The target was an Hpt domain-containing protein from Hyphomonadaceae.

Target sequence: MGKAKPIEIITPPNVLKAKLGGPLSLNSEDAIQRAEQALENLADEFDNWLDDELCRLEAAWDAGRALNDRENQLTAVYGASHDLKGLATTYGYPLITRYADSLCKLIADEPLRQIAPANLITAHIHACRTAMRDEIKSIDHPIGVALATELEAHVSKIRATQDA

Starting nanobody, numbered sequentially rather than by an antibody scheme: QVQLQESGGGLVQPGGSLRLSCAASGLTFNIYVMSWYRQAPGKERELVATTISGDDNKQYADSVKGRFTISRDNAKNTVSLQMNSLKPEDTAVYYCNLQLYSRDGKEEYWGQGTQVTVSS

Structure prediction before any mutation:
């Protein structure tokens, strides 16, 4: 399993020290180059870790769709979505946290799992993939926020019908 | 280059057991789905059982629940299908299927198939 580390550009000093392999002279051009390379490598590792989790969500949704085993399928989808929700902001994708949270709310319990539309589940997962593919890292990204609002509105509507 | 090799098929009497195995080679370490499909003569290929790497979730067709068990050995990149209480209806060519997931999309691979015949 990979390390779950913060993705923020202002990384904790211990993460930077680990990537650089020890203390550095601030006046050394070689040390500055090593620091820059270590930060780039760390960012790539965070992207790879988040992508692995997103692939797990995509695989969970695709696996066994023809088997009509909705409970086991959605249990896997929920687990992967819950993990994305817990990691995505730290790894630099706060809107993926919103999409994953909305998906969790759609499929968290049995009444909603029975009626959650397949196309709405697909839309949530596609939103997560699009945010990663297009490197949508700002929580205020206009298109990303509009999509989050639309997904959340649809989930709220479905949850409201269950309370009636 | 990913390659799948199935084994374990054969002729068995009703009520008997067989264990199918599928070994994947050339696999980079990605999230993947391994599945067993079967195709009886004159019928369409149908999904029998599936499992996901990195997750113990397992799913089965209704026709085999309680009789078939899929299991995975990640160290050997091998998936197995234990088939118990076999019936003539289980006669088919069984195929291993692998789906790889990455940011670049999904890739799908098939084995050559192994014959299972259940006959008295």

All structures and binding effects described here were computed, not measured.

Round 1 introduced N57->V/R103->N, and the variant was predicted to associate far less readily than the starting nanobody. Binder N57 in CDR2 had hydrogen-bonded to the backbone of target N72, while R103 in CDR3 had formed a salt bridge with target D51. Neither replacement could offer the same interaction, but no reliable pose emerged to show which mattered. The starting nanobody remained the working design.

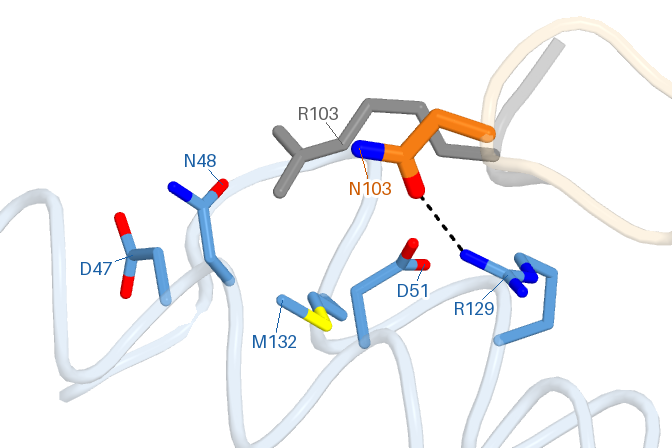
R103->N near target D47, N48 and D51, with the old side chain gray, the new one orange and target residues blue. Each close-up shows one of several predicted models, with close polar atoms joined by dashes; only those that persist from model to model count as bonds in the text.

Round 2 tested S53->R in CDR2, which probably left binding about as strong. The serine had grazed target R56, whereas arginine formed a salt bridge with target D52. Binder Y32 gained contacts with target D52, C55 and R56, but binder I31 and G54 lost their hold on that patch. Gains and losses may have cancelled, and the mutation was not kept.

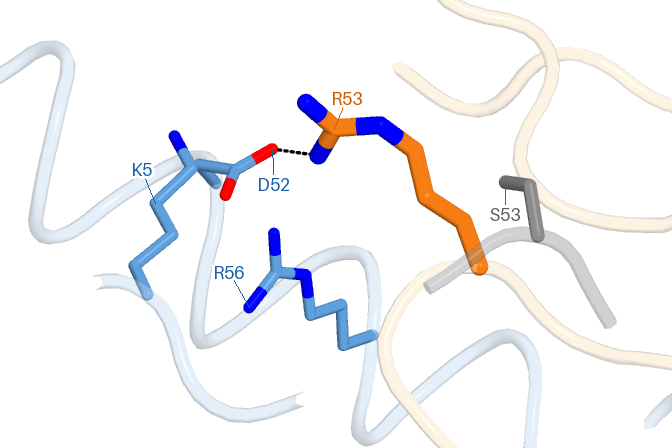
S53->R beside target D52 and R56.

Following D55->V in round 3, the nanobody was predicted to bind more strongly. This CDR2 aspartate had only brushed target R56 and A76. Valine packed against R56, and that nonpolar contact apparently outweighed the loss of a backbone hydrogen bond from binder G54 to the same arginine. The variant became the working design.

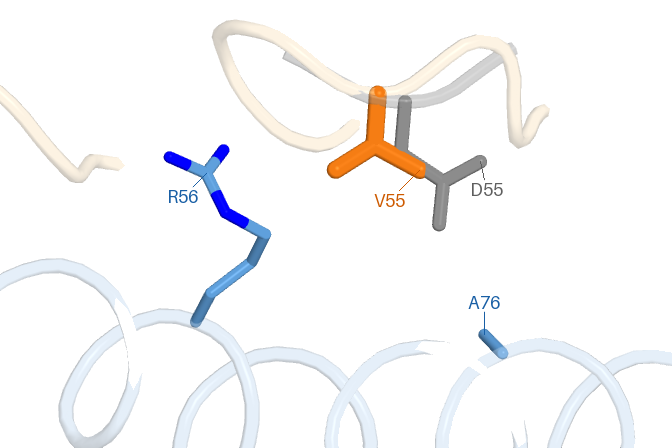
D55->V with target R56 and A76.

In round 4, R103->L was a large step backward in predicted binding. In the working design, binder R103 now only skimmed target D47, D51 and nearby residues, yet leucine left the complex without a dependable pose. Such light contacts did not explain the size of the loss, although attraction between arginine and the acidic patch may have contributed.

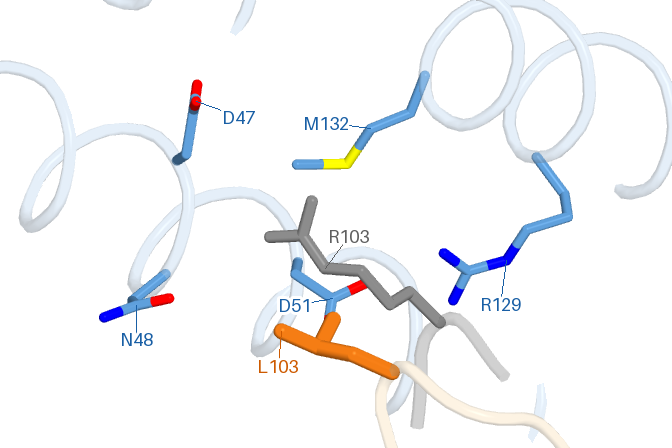
R103->L laid onto the earlier design's pose, near target D47, N48 and D51.

The round 5 variant, I31->N/S102->D, was expected to lose much of its affinity. Binder I31 in CDR1 had rested against target D52, C55 and R56. Asparagine kept the C55 contact and hydrogen-bonded to D52, but neither it nor binder V55 packed against target R56. In CDR3, the new aspartate lay near target D51, as the serine had. Lost packing or repulsion between acids could each have been responsible.

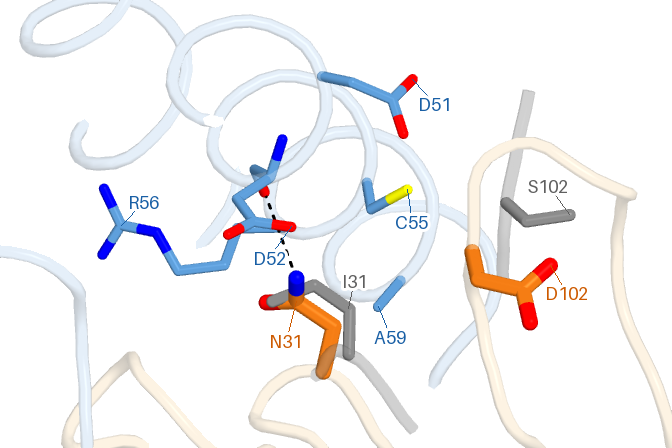
I31->N/S102->D with target D51, D52, C55 and R56.

Round 6 evaluated R103->H, and the prediction was strongly unfavorable. Histidine made a backbone hydrogen bond to target R133 in place of arginine's glancing contacts. Being shorter and mostly uncharged, it probably shared leucine's inability to present a positive charge to target D47 and D51.

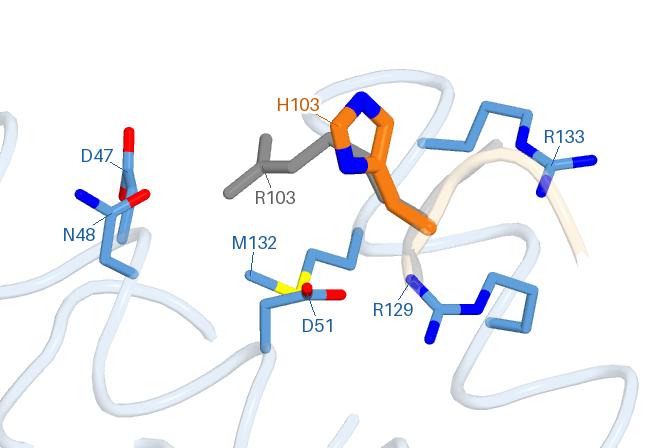
R103->H among target D47, D51, R129 and R133.

With Y101->M in round 7, the modelled nanobody associated far less readily. Binder Y101 in CDR3 had lain across target C55, E58, A59 and D62 and hydrogen-bonded to that aspartate. Methionine has neither a flat ring nor a hydroxyl, which may be why the variant could not be placed with confidence.

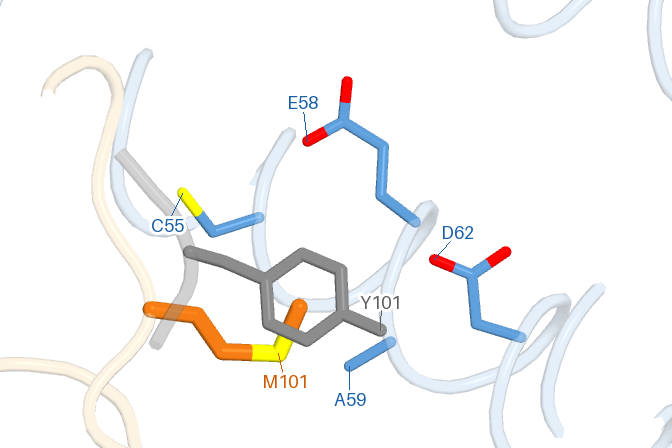
Y101->M against target C55, E58, A59 and D62.

Round 8 combined N30->R/Q59->R, giving a variant predicted to bind more strongly. In CDR1, N30 had hydrogen-bonded to target D52, whereas arginine formed a salt bridge there and reached the backbone of target N48. In CDR2, Q59 had leaned on target N72. The longer arginine hydrogen-bonded to the backbones of target A63 and G64 and packed against G64, L67, N72 and Q73. Binder L47 also gained contact with target G64. Either mutation could have supplied the benefit, and both entered the working design.

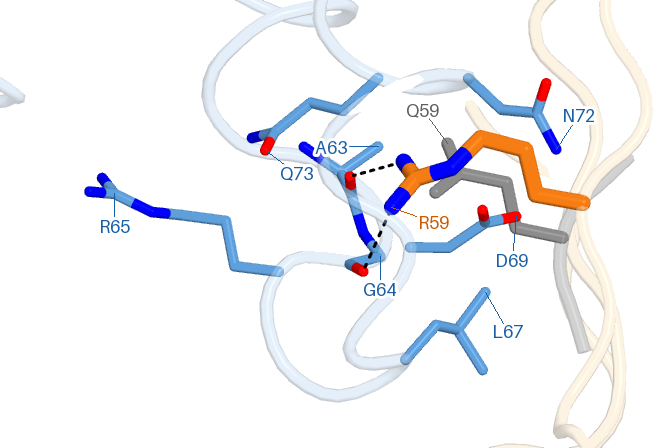
Q59->R with target A63, G64, L67, N72 and Q73.

After N57->I in round 9, computed binding was weaker. Isoleucine preserved the packing against target A76 but gave up the hydrogen bond to the backbone of target N72, and binder R59 also lost contact with N72. This suggested that the polar amide mattered, consistent with the valine tried in round 1.

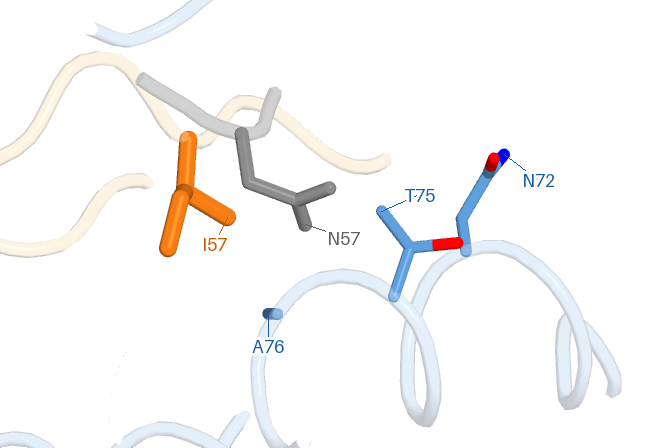
N57->I beside target N72, T75 and A76.

In round 10, R30->Y/S102->W was a major setback for predicted binding, and no trustworthy pose was found. Tyrosine could not reproduce the salt bridge to target D52, and tryptophan may have been too bulky where the small serine had skirted target D51 and C55. Their effects could not be separated.

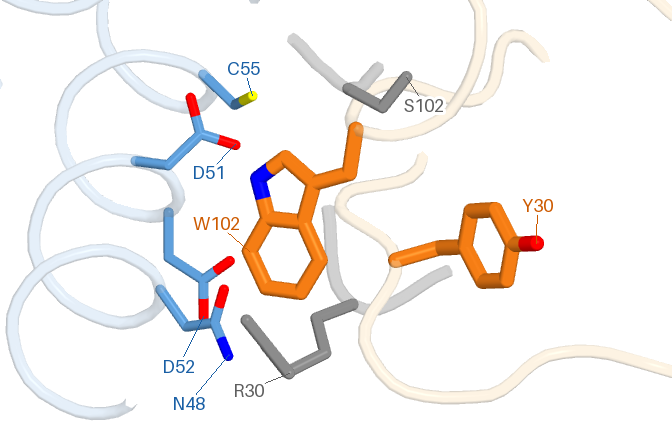
R30->Y/S102->W laid onto the earlier design's pose, near target N48, D51, D52 and C55.

The Y101->V variant of round 11 was expected to lose affinity sharply. It had no well-defined pose, and valine was presumably too short to span the target helix from C55 to D62. Like methionine, it offered nonpolar surface without the ring or the hydrogen bond.

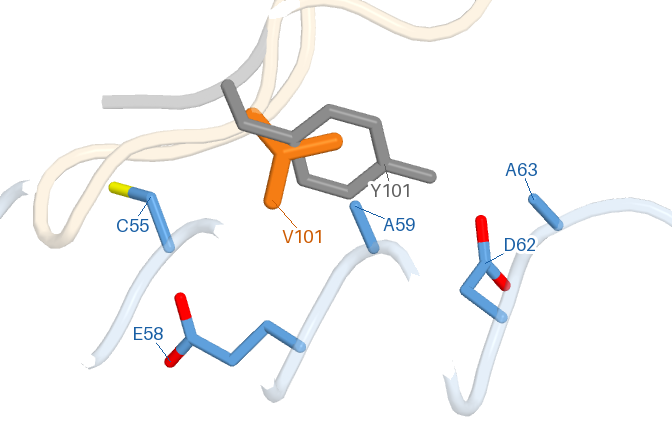
Y101->V laid onto the earlier design's pose, by target C55, E58, A59 and D62.

Round 12 assessed I31->R, and the computed effect was unfavorable. Arginine still packed against target C55 and R56 and added a salt bridge to target D52, while binder V33 gained contact with target A59. However, the new positive charge sat close to target R56 and may have been repelled. Together with round 5, this pointed to a preference for a nonpolar residue here.

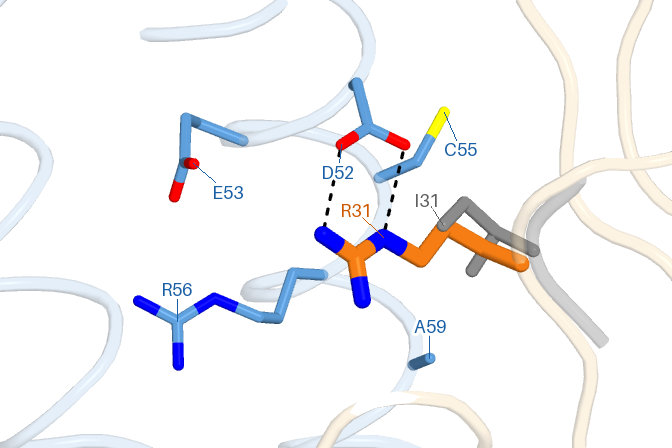
I31->R with target D52, C55 and R56.

Carrying R59->I/Y101->D, the round 13 variant was predicted to associate far less readily, and its placement was uncertain. The mutations removed both the arginine that bonded to the backbone of target A63 and G64 and the tyrosine that covered the adjoining helix. Aspartate may also have been repelled by target E58 and D62.

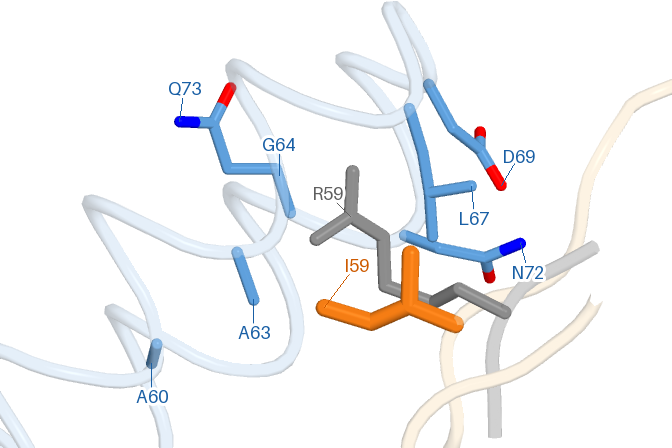
R59->I near target A63, G64, L67 and N72.

Round 14 tried V33->P/R59->S, which was modelled as binding much less strongly and gave no convincing pose. Binder V33 in CDR1 had packed against target A63, and proline may have distorted the backbone there. Serine probably could not reach across the target's G64 to Q73 stretch as arginine had. Neither mutation was tested alone.

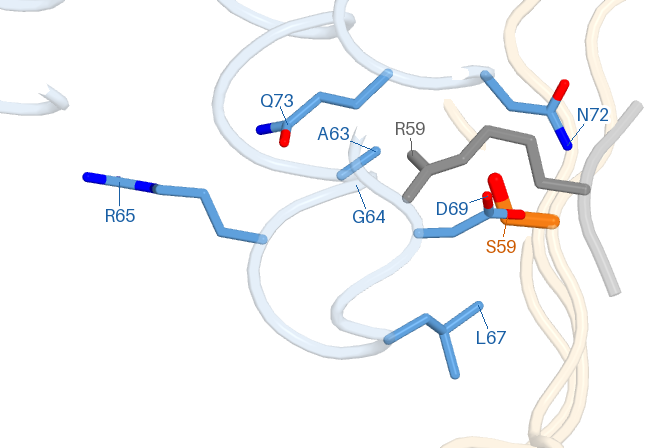
R59->S near target G64, L67, D69 and Q73.

Following R30->E in round 15, the nanobody was predicted to bind more weakly. The salt bridge to target D52 and the hydrogen bond to the backbone of target N48 disappeared, and glutamate made no lasting contact. An acid was presumably a poor partner for D52.

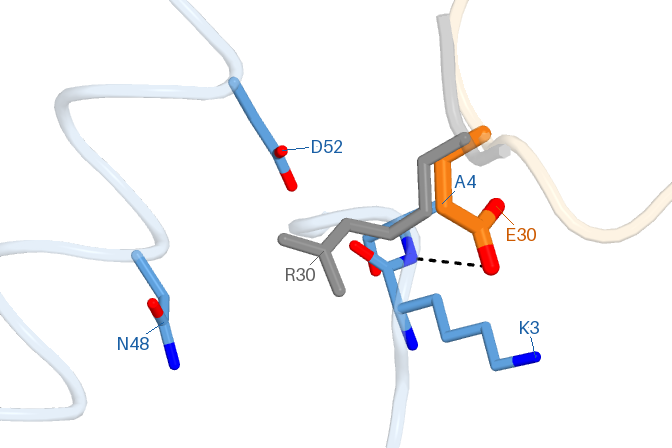
R30->E with target N48 and D52.

In round 16, Y32->N improved on the working design in predicted binding. Neither residue at this CDR1 position touched the target consistently, so its contacts did not explain the gain. The mutation was kept.

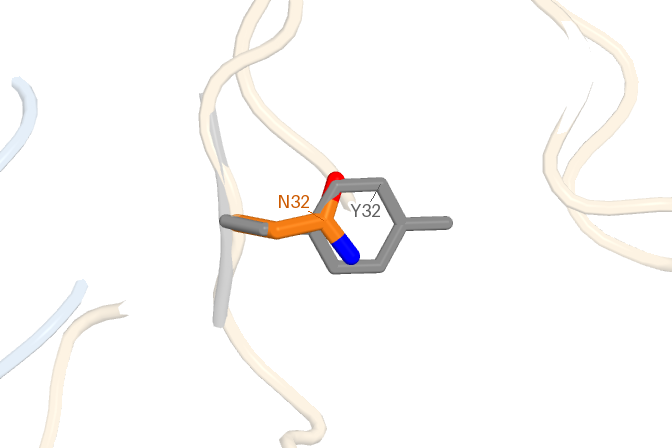
Y32->N, with no target residue close enough to be drawn.

The best design carried N30->R/Y32->N/D55->V/Q59->R. It had a confidently modelled interface and was predicted to bind far better than the starting nanobody.

Final sequence: QVQLQESGGGLVQPGGSLRLSCAASGLTFRINVMSWYRQAPGKERELVATTISGVDNKRYADSVKGRFTISRDNAKNTVSLQMNSLKPEDTAVYYCNLQLYSRDGKEEYWGQGTQVTVSS

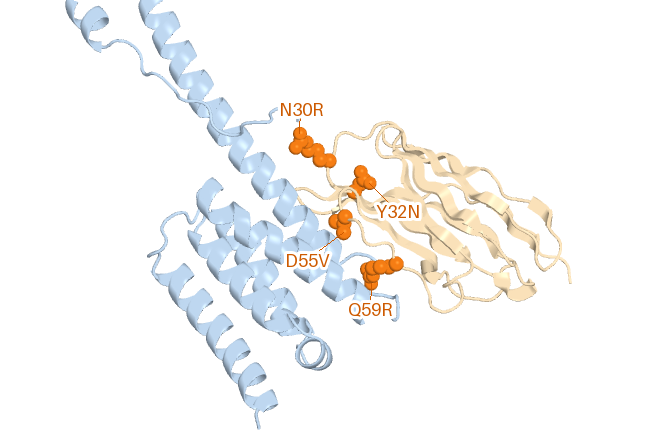
The whole final complex, with the target pale blue, the binder pale orange and side chains that differ from the start as orange spheres.

Overall, the predictions favored a nonpolar center bordered by charged and polar contacts. Binder I31, V33 and I52 covered the target from C55 to A63, alongside Y101, which appeared to need its ring, its hydroxyl or both. Positive side chains met the surrounding acids, with binder R30 paired to target D52, R103 to target D51 and K106 to target D62. At the target loop, binder R59 bonded to the backbone and, in the final model, to target D69, while framework residues L47 and D62 engaged target L67 and N68, respectively. Binder position 57 favored an amide that could bond to the backbone of target N72. Valine was preferred to aspartate at binder position 55, and asparagine to tyrosine at 32, the latter for no evident reason.

The predictions argued against replacing binder Y101 or R103, making position 57 nonpolar, putting an acid at 30 or putting a positive charge at 31. Shorter residues at 59, proline at 33 and acidic or bulky residues at 102 were also disfavored, though only in combination with other mutations. A new salt bridge did not ensure better predicted binding when it displaced existing packing or brought like charges together.